The target is a pathogenicity island protein.

Target sequence: MQAVKEDYNLDEQAQRIGLITGISNEIYYCSISYLSTVYLEYIDNTWTAWRESYIPKLNKRTSYKVIATGSFELVLARLKNYLNYIKRSK

Starting nanobody, numbered sequentially along its chain: EVQLVESGGGVVQPGGSLRLSCAASGSSISIFTMYWYRQAAGIERELIASIAPFGIANYVDSVKGRFTISRDNSENTMYLQMNSLRAEDTGLYYCAARLNLVRREIEYWGQGTLVTVSS

The predicted pose of the binder on its target:
């Protein structure tokens, strides 16, 4: 069994840092609290990691914060650090 | 590739019941708002029920009390329980999934399952 190259298996790389595949090669996500979700999204040839919060009273997404933008490898590394930081600060 | 596949349609007498399923593959439905639409011949497709990621359901007046939408994220499947069926419920029933992201809206549709209510 040969080692899988990181370039060929984005789903597996995202999964290693705790993300769930929303749409293969396009959207990964995880919940970081009951009301907050982190996304890793490919659009317009760029990956963006961002966080949103949902407010039940408004039934609406009400905050949006970019964590990182760039290549998959750069953004995944930044997102990994972000997720580790929020876990440690808990 | 994301796919939604409806099943459970059929022929039923007025007053009868049917349970529709919408099975998803290629994506988790857990973050999507899920919808049922129906389309009778010669009429535009109409929304009949929706269910949000956190489980709040909404219905149009014509199906309230008769239809129940539910979701089972572990089975990646949405359901529509249809009771007290009437002739006017006849039509092609579609499921749909929507996710509003900051920079785009994502939408998928199923192929439809036919429900016929007749004597």
């Amino acid at each position: 069994m040969q080692a899988v190259k990181e370039d060929y298996n984005l789903d597996e790389q995202a999964q290693r840092i705790g993300l769930i595949t929303g749409i293969s090669n396009e959207i990964y996500y995880c919940s970081i609290s009951y009301l907050s979700t982190v996304y890793l999204e490919y659009i317009d040839n760029t990956w963006t990691a961002w966080r949103e919060s949902y407010i039940p009273k408004l039934n609406k997404r009400t905050s949006y914060k970019v964590i990182a933008t760039g290549s998959f490898e750069l953004v995944l590394a930044r997102l990994k650090n972000y997720l580790n930081y929020i876990k440690r600060s808990k | 590739e994301v796919q939604l596949v409806e099943s459970g349609g059929g022929v039923v007498q007025p007053g009868g019941s049917l349970r529709l399923s919408c099975a998803a593959s290629g994506s988790s439905i857990s973050i999507f708002t899920m919808y049922w639409y129906r389309q009778a011949a010669g009429i535009e497709r109409e929304l009949i029920a929706s269910i949000a990621p956190f489980g709040i359901a909404n219905y149009v007046d014509s199906v309230k009390g008769r239809f129940t939408i539910s979701r089972d994220n572990s089975e990646n499947t949405m359901y529509l329980q249809m009771n007290s069926l009437r002739a006017e419920d006849t039509g092609l029933y579609y499921c749909a999934a929507r996710l509003n992201l900051v920079r785009r809206e994502i939408e998928y549709w199923g192929q439809g399952t036919l429900v016929t209510v007749s004597s």

Nothing here was tested in an assay: all structures and all effects on binding are a model's predictions.

## Trial 1: Phe54Ile + Asn100Asp + Arg104Asn

In the starting binder, Phe54 of CDR2 rests against target Tyr54, and Asn100 of CDR3 makes a backbone hydrogen bond to target Arg61. Binder Arg104 forms salt bridges with target Glu26 and Glu41, touches Ile43 and bonds to the backbone of Tyr42. Replacing all three gives a predicted loss, and the variant cannot be placed reliably on the target. Removing a positive charge and adding a negative one near the glutamates is a plausible cause, though no mutation is tested alone.

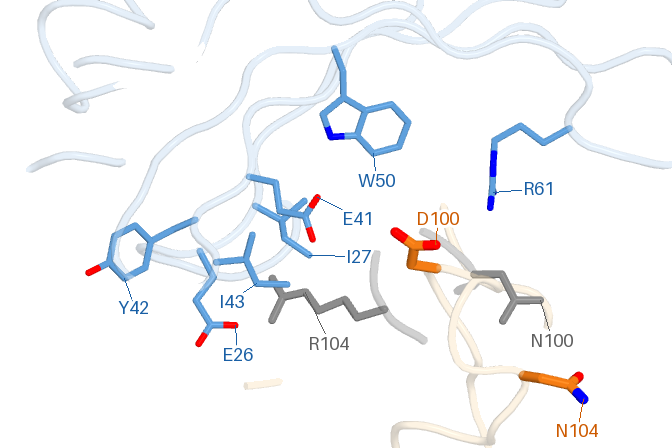
Arg104Asn and Asn100Asp laid onto the earlier design's pose near target Glu26, Glu41 and Arg61, with old side chains gray, new ones orange and target residues blue. The close-ups each come from a single predicted structure, whose polar contacts are dashed; the description keeps to bonds found in a majority of the models.

## Trial 2: Phe54Tyr

This mutation adds a hydroxyl to the binder ring that lies against target Tyr54. It is predicted to boost binding, and the variant becomes the running best. The new tyrosine hydrogen-bonds to target Thr37, which suggests that the site suits an aromatic ring with a polar tip. Elsewhere, binder Ile31 gains contact with target Gly22, while binder Ser28 loses its bond to target Tyr29 and binder Tyr108 leaves target Ile23.

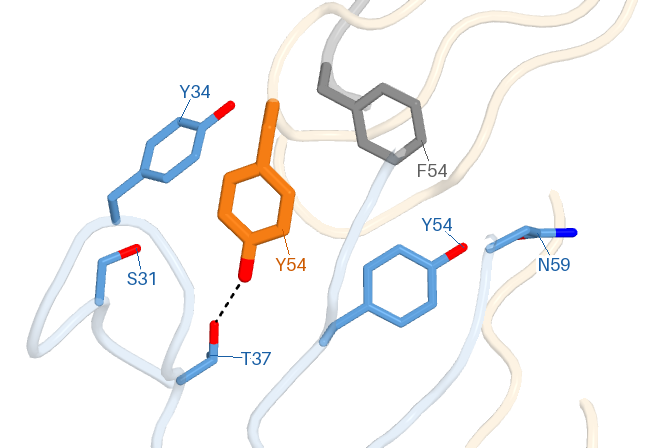
Phe54Tyr beside target Tyr34, Thr37 and Tyr54.

## Trial 3: Ser30Ile + Leu101Met + Arg103Asn

In the running best, Ser30 of CDR1 hydrogen-bonds to target Tyr29. In CDR3, Leu101 lies against target Tyr39 and Trp50, and Arg103 touches target Ile43 while bonding to Thr48. The combination is predicted to diminish binding and is set aside. No dependable binding geometry emerges. Isoleucine lacks the serine hydroxyl and asparagine lacks the reach of arginine, so lost hydrogen bonds may contribute.

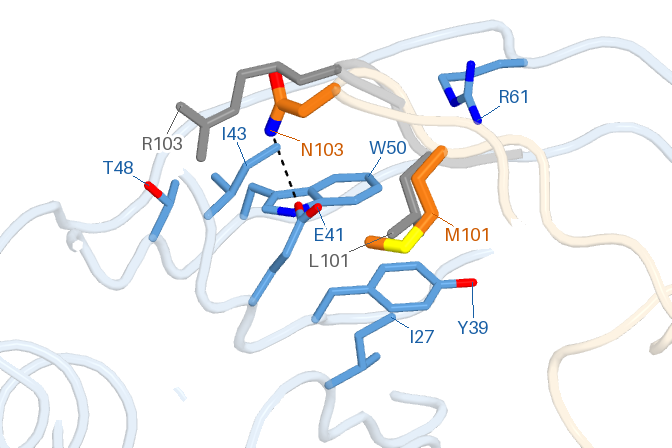
Leu101Met and Arg103Asn with target Tyr39, Ile43, Thr48 and Trp50.

## Trial 4: Leu101Val + Arg103Lys

Both mutations preserve chemical class: binder Leu101, against target Tyr39 and Trp50, stays aliphatic, and binder Arg103, against target Ile43 and Thr48, stays positive. The result is a large predicted loss, with the placement of the binder left uncertain. Valine may be too short to reach the aromatic rings, or lysine may fail to reproduce the arginine's hydrogen bonding. The trial cannot separate these possibilities.

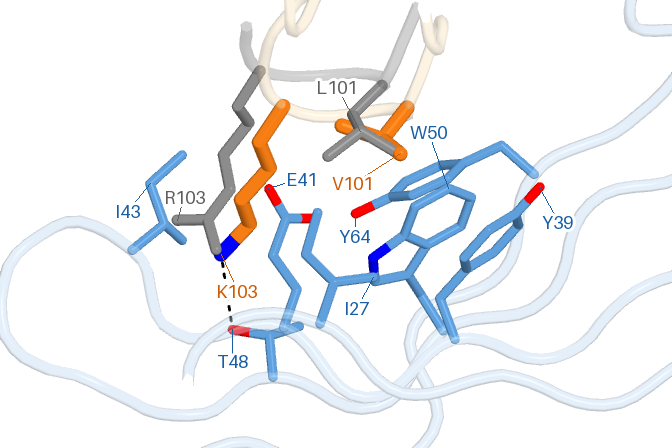
Leu101Val and Arg103Lys among target Tyr39, Ile43, Thr48 and Trp50.

## Trial 5: Val102Gln

Binder Val102 sits in CDR3 against target Trp50, Arg61 and Tyr64. Glutamine in its place is predicted to diminish binding. The new contacts cannot be read with confidence, but a patch formed largely by aromatic rings probably suits a compact nonpolar residue better than a longer, flexible amide that gives up water on burial.

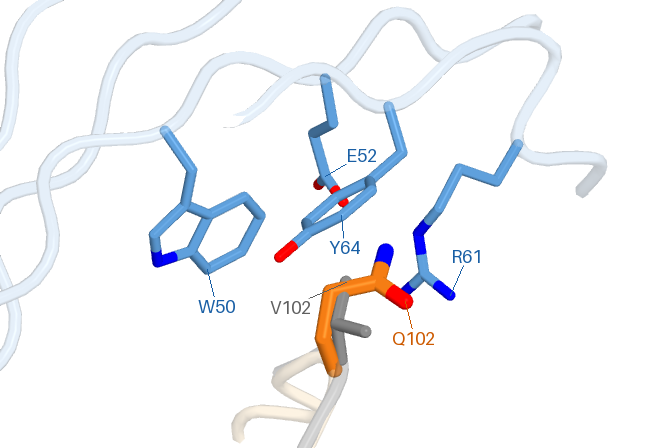
Val102Gln near target Trp50, Glu52, Arg61 and Tyr64.

## Trial 6: Val102Pro

The same binder valine, nestled against target Trp50, Arg61 and Tyr64, now becomes proline. Predicted binding is essentially unchanged, so the running best keeps valine. Proline touches the same target residues, and its small nonpolar ring appears to fill the site about as well.

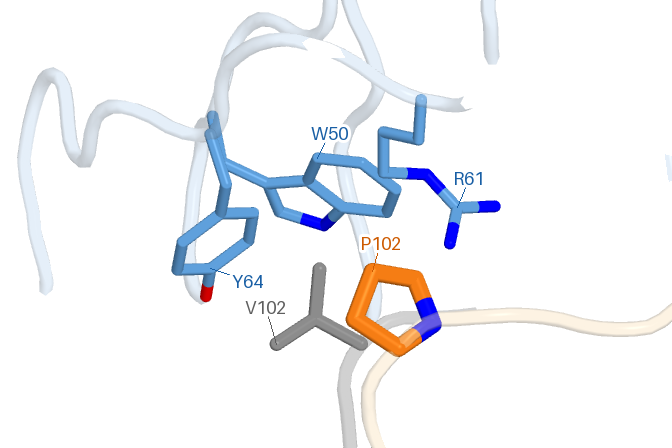
Val102Pro with target Trp50, Arg61 and Tyr64.

## Trial 7: Ser27Glu + Leu99Val

Ser27 of CDR1 hydrogen-bonds to the backbone of target Gly22, and Leu99 of CDR3 only grazes target Ile27 and Tyr39. A large predicted loss follows their replacement, and the model settles on no clear arrangement of the complex. A charged glutamate cannot donate a hydrogen bond as serine does, and valine shortens an already marginal reach; either could be responsible.

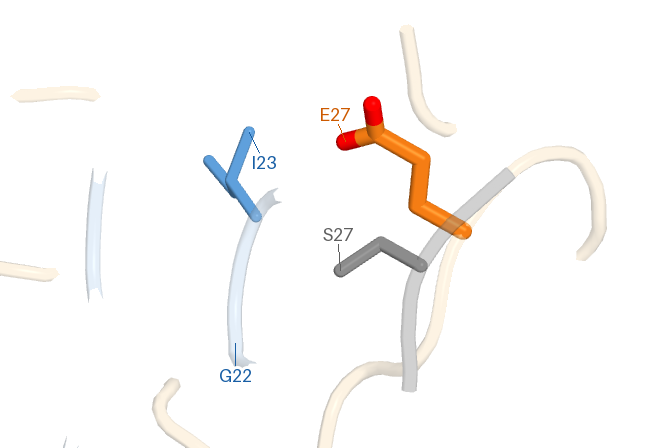
Ser27Glu next to target Gly22 and Ile23.

## Trial 8: Val102His + Arg103His

Histidine replaces both binder Val102, which contacts target Trp50, Arg61 and Tyr64, and binder Arg103, which contacts target Ile43 and Thr48. The pair is predicted to diminish binding and yields no trustworthy pose. A larger, polar ring at position 102 may fit poorly, as glutamine seems to, although the loss of the arginine could matter as much.

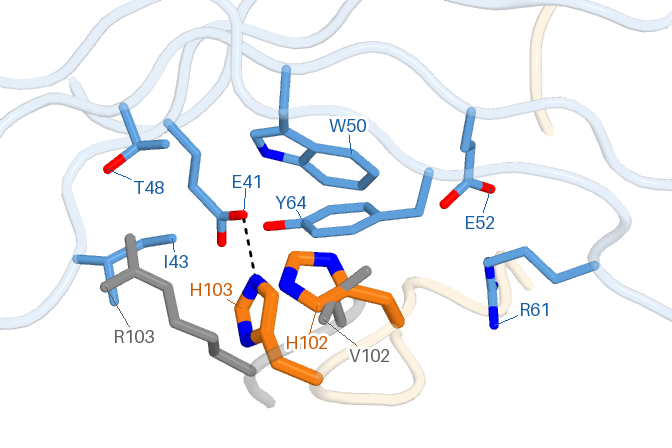
Val102His and Arg103His near target Ile43, Thr48, Trp50, Arg61 and Tyr64.

## Trial 9: Ser28Met

In the running best, Ser28 of CDR1 makes only glancing contact with target Thr21 and Gly22. Methionine here brings a predicted loss, and the binder's position becomes uncertain. The serine's faint contacts do not explain this, though the loop may need a small residue to lie close to the target.

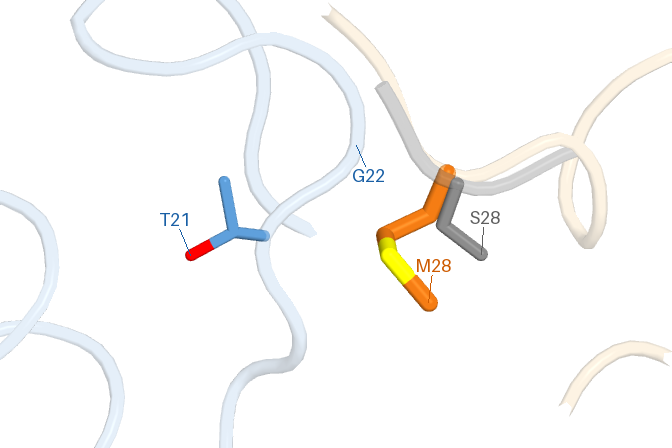
Ser28Met beside target Thr21 and Gly22.

## Trial 10: Ile106Met

Binder Ile106, late in CDR3, lightly brushes target Ile23 and Ile27. The mutation is predicted to diminish binding sharply, leaving no reliable picture of the interface. Such light contacts do not account for so large an effect. One possibility is that a branched side chain supports the shape of the loop in a way that flexible methionine cannot.

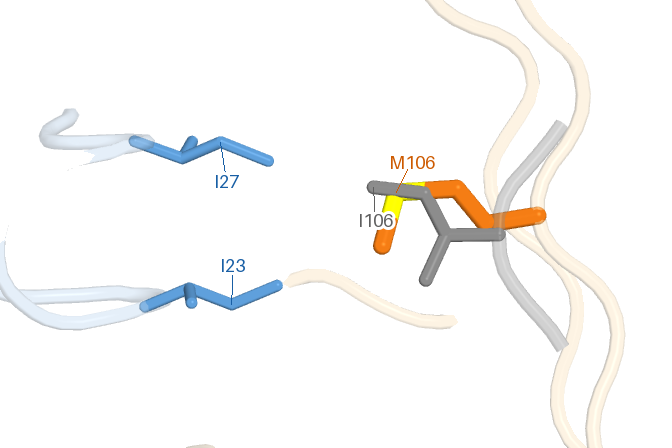
Ile106Met with target Ile23 and Ile27.

## Trial 11: Ala52Asn + Ala57Ile

Neither of these CDR2 alanines is in steady contact with the target. Changing both produces a predicted gain, and both mutations enter the running best. Binder Asn52 just reaches target Pro56, Ile57 still makes no lasting contact, and binder Tyr54 now rests against target Tyr54. The benefit may therefore be indirect, through better positioning of CDR2, and cannot be assigned to either mutation alone.

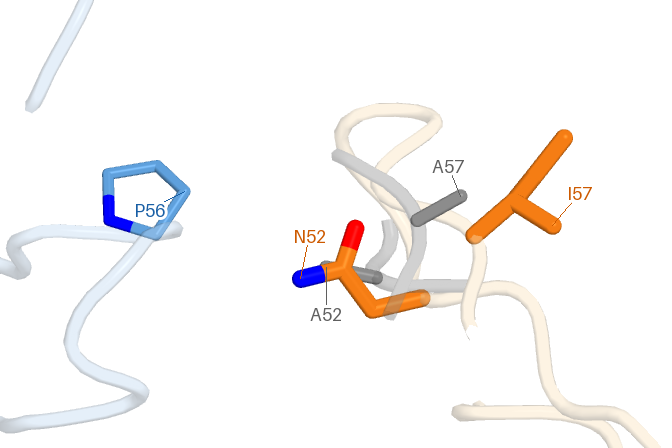
Ala52Asn and Ala57Ile shown with target Pro56.

## Trial 12: Leu99Trp

Binder Leu99, which now only skims target Ile27, is exchanged for the largest aromatic side chain. The outcome is a predicted loss. Tryptophan spreads across target Gly22, Ile23, Ile27, Tyr29 and Tyr39, but binder Asn100 loses its backbone bond to target Arg61, and binder Arg104 no longer packs against target Glu26. The bulky ring probably displaces the rest of CDR3, at a cost that its added contact does not repay.

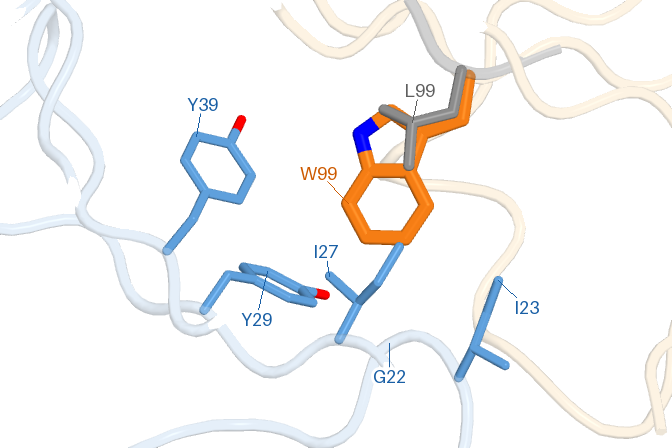
Leu99Trp among target Gly22, Ile23, Ile27, Tyr29 and Tyr39.

## Trial 13: Ser30Gly + Val102Pro

Binder Ser30 hydrogen-bonds to target Tyr29, and binder Val102 occupies the patch formed by target Trp50, Arg61 and Tyr64. Together the mutations are predicted to boost binding, and they are carried forward.

Proline keeps the valine's contacts, whereas Gly30 scarcely reaches target Tyr29. Binder Ser27 gains contact with target Ile23 and binder Ser28 bonds to the backbone of target Thr21, while binder Arg104 loses packing against target Glu26 and Glu41. Since proline alone is neutral in trial 6, glycine may help by letting CDR1 resettle, but that comparison involves a different background.

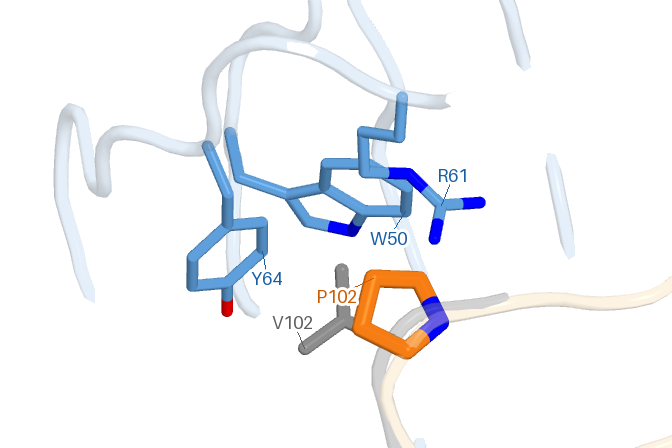
Val102Pro against target Trp50, Arg61 and Tyr64.

## Trial 14: Leu99Tyr + Pro102Val

Binder Leu99, in faint contact with target Ile27, becomes tyrosine, while binder Pro102, against target Trp50, Arg61 and Tyr64, returns to valine. The predicted loss is large. Tyr99 lies against target Ile27, Tyr39 and Glu41 and hydrogen-bonds to the glutamate, but Val102 retains only target Tyr64. Among other shifts, binder Leu101 leaves target Tyr39 and binder Tyr54 leaves target Pro56. Valine is well accommodated in earlier designs, so the tyrosine may be pulling CDR3 out of position, although its effect is not isolated.

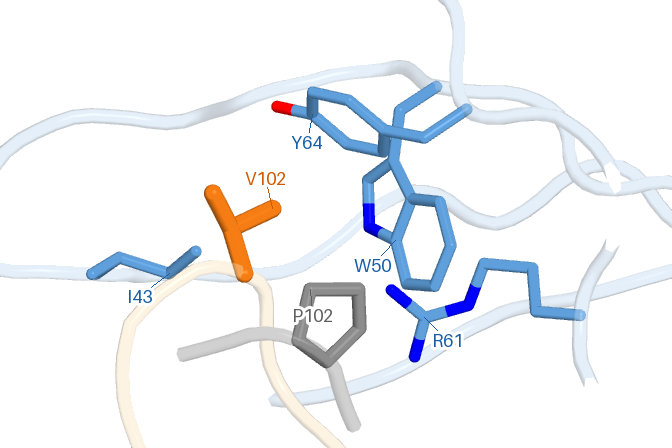
Pro102Val with target Ile43, Trp50, Arg61 and Tyr64.

## Trial 15: Leu99Phe + Leu101Lys + Ile106Leu

All three mutations fall in CDR3, where Leu99 grazes target Ile27, Leu101 rests on target Tyr39 and Trp50, and Ile106 touches target Ile23. The set gives a predicted gain and becomes the running best.

Lys101 keeps the aromatic contacts and adds a hydrogen bond to target Tyr39 and a salt bridge to Glu52. Its hydrocarbon stem can plausibly stand in for leucine while its charged tip reaches polar partners. Phe99 meets target Ile27, Tyr39 and Glu41, and Leu106 only brushes target Ile23 and Ile27. Binder Ser28 trades its bond to target Thr21 for one to Tyr29, and binder Ile31 gains target Ile23 and Ile27. Binder Phe32 and Tyr54 lose contact with target Ile23 and Pro56, respectively. This trial alone cannot apportion the gain.

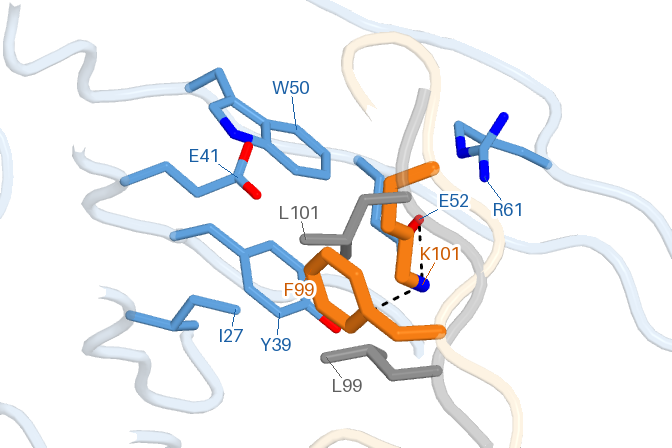
Leu101Lys and Leu99Phe with target Ile27, Tyr39, Glu41, Trp50 and Glu52.

## Trial 16: Lys101Leu

Binder Lys101, which lies along target Tyr39 and Trp50 and makes polar contacts with Tyr39 and Glu52, reverts to leucine. This is predicted to diminish binding greatly, so lysine stays. Leucine still touches the aromatic rings, but the hydrogen bond and salt bridge disappear, and binder Phe99 loses contact with target Glu41. The single mutation isolates the lysine's importance in this background and points to its charged tip as the likely reason.

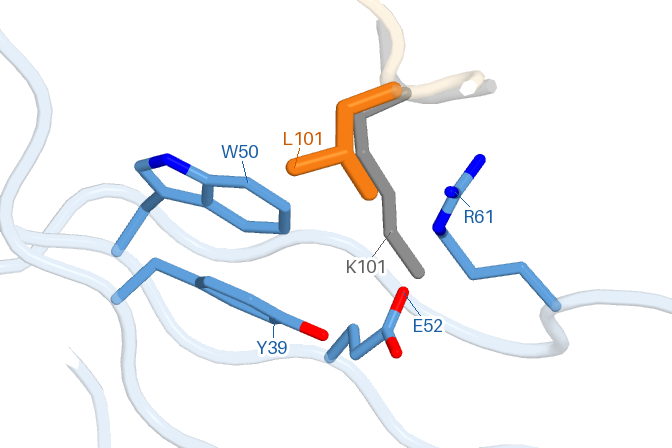
Lys101Leu near target Tyr39, Trp50 and Glu52.

## Trial 17: Ser28Glu

Binder Ser28 now pairs backbone to backbone with target Gly22 and also hydrogen-bonds to target Tyr29. Glutamate causes a large predicted loss and is not kept. The backbone bond survives, but the bond to Tyr29 does not. Methionine is also disfavored here, in a design without that bond, so small size probably matters alongside the hydroxyl.

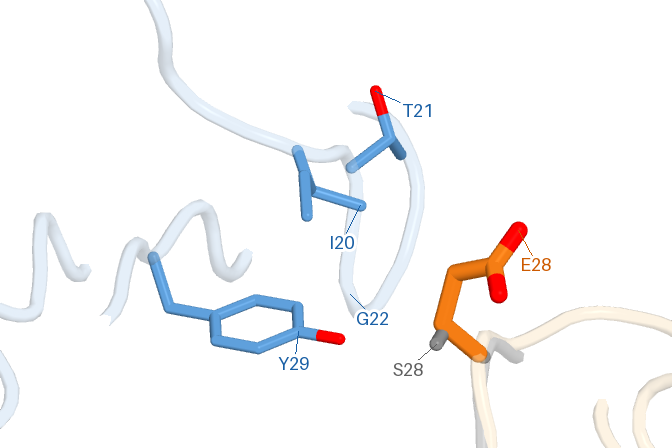
Ser28Glu beside target Thr21, Gly22 and Tyr29.

## The resulting design

The best design overall is that of trial 15, with a large predicted gain over the start. It carries Ser30Gly + Ala52Asn + Phe54Tyr + Ala57Ile + Leu99Phe + Leu101Lys + Val102Pro + Ile106Leu, and its interface is modelled with confidence.

Final sequence: EVQLVESGGGVVQPGGSLRLSCAASGSSIGIFTMYWYRQAAGIERELIASINPYGIINYVDSVKGRFTISRDNSENTMYLQMNSLRAEDTGLYYCAARFNKPRRELEYWGQGTLVTVSS

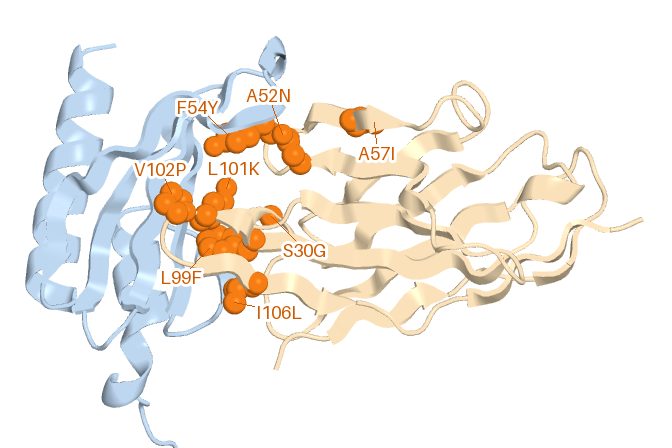
The whole final complex, with the target pale blue, the binder pale orange and the side chains that differ from the start as orange spheres.

## What the target wants from a binder

The predictions favor a CDR3 that combines nonpolar contact with well-placed positive charge. The clearest case is lysine at binder position 101, which lies along target Tyr39 and Trp50 and pairs with Glu52. Position 102 suits compact, nonpolar proline or valine against target Trp50, Arg61 and Tyr64. Binder Arg104 pairs with target Glu26 and Glu41, and binder Arg103 covers target Ile43 and Thr48; both seem worth keeping, although neither is mutated alone. Phenylalanine is accommodated at position 99, but its separate benefit is not established.

In CDR2, the predictions favor tyrosine at position 54, which in the final model touches target Leu35 and Tyr54 and hydrogen-bonds to Thr37 and Glu52. Beside it, binder Asn52 bonds to target Tyr54. In CDR1, they favor a small serine at position 28, next to target Gly22 and Tyr29, while binder Ile31 supplies nonpolar contact with target Ile23, Ile27 and Tyr29.

The predictions disfavor long side chains at binder position 28, tryptophan and possibly tyrosine at 99, a return to leucine at 101, larger polar residues at 102 and methionine at 106. Added contact at one position appears not to pay when it costs the neighboring CDR3 residues their hold on the target.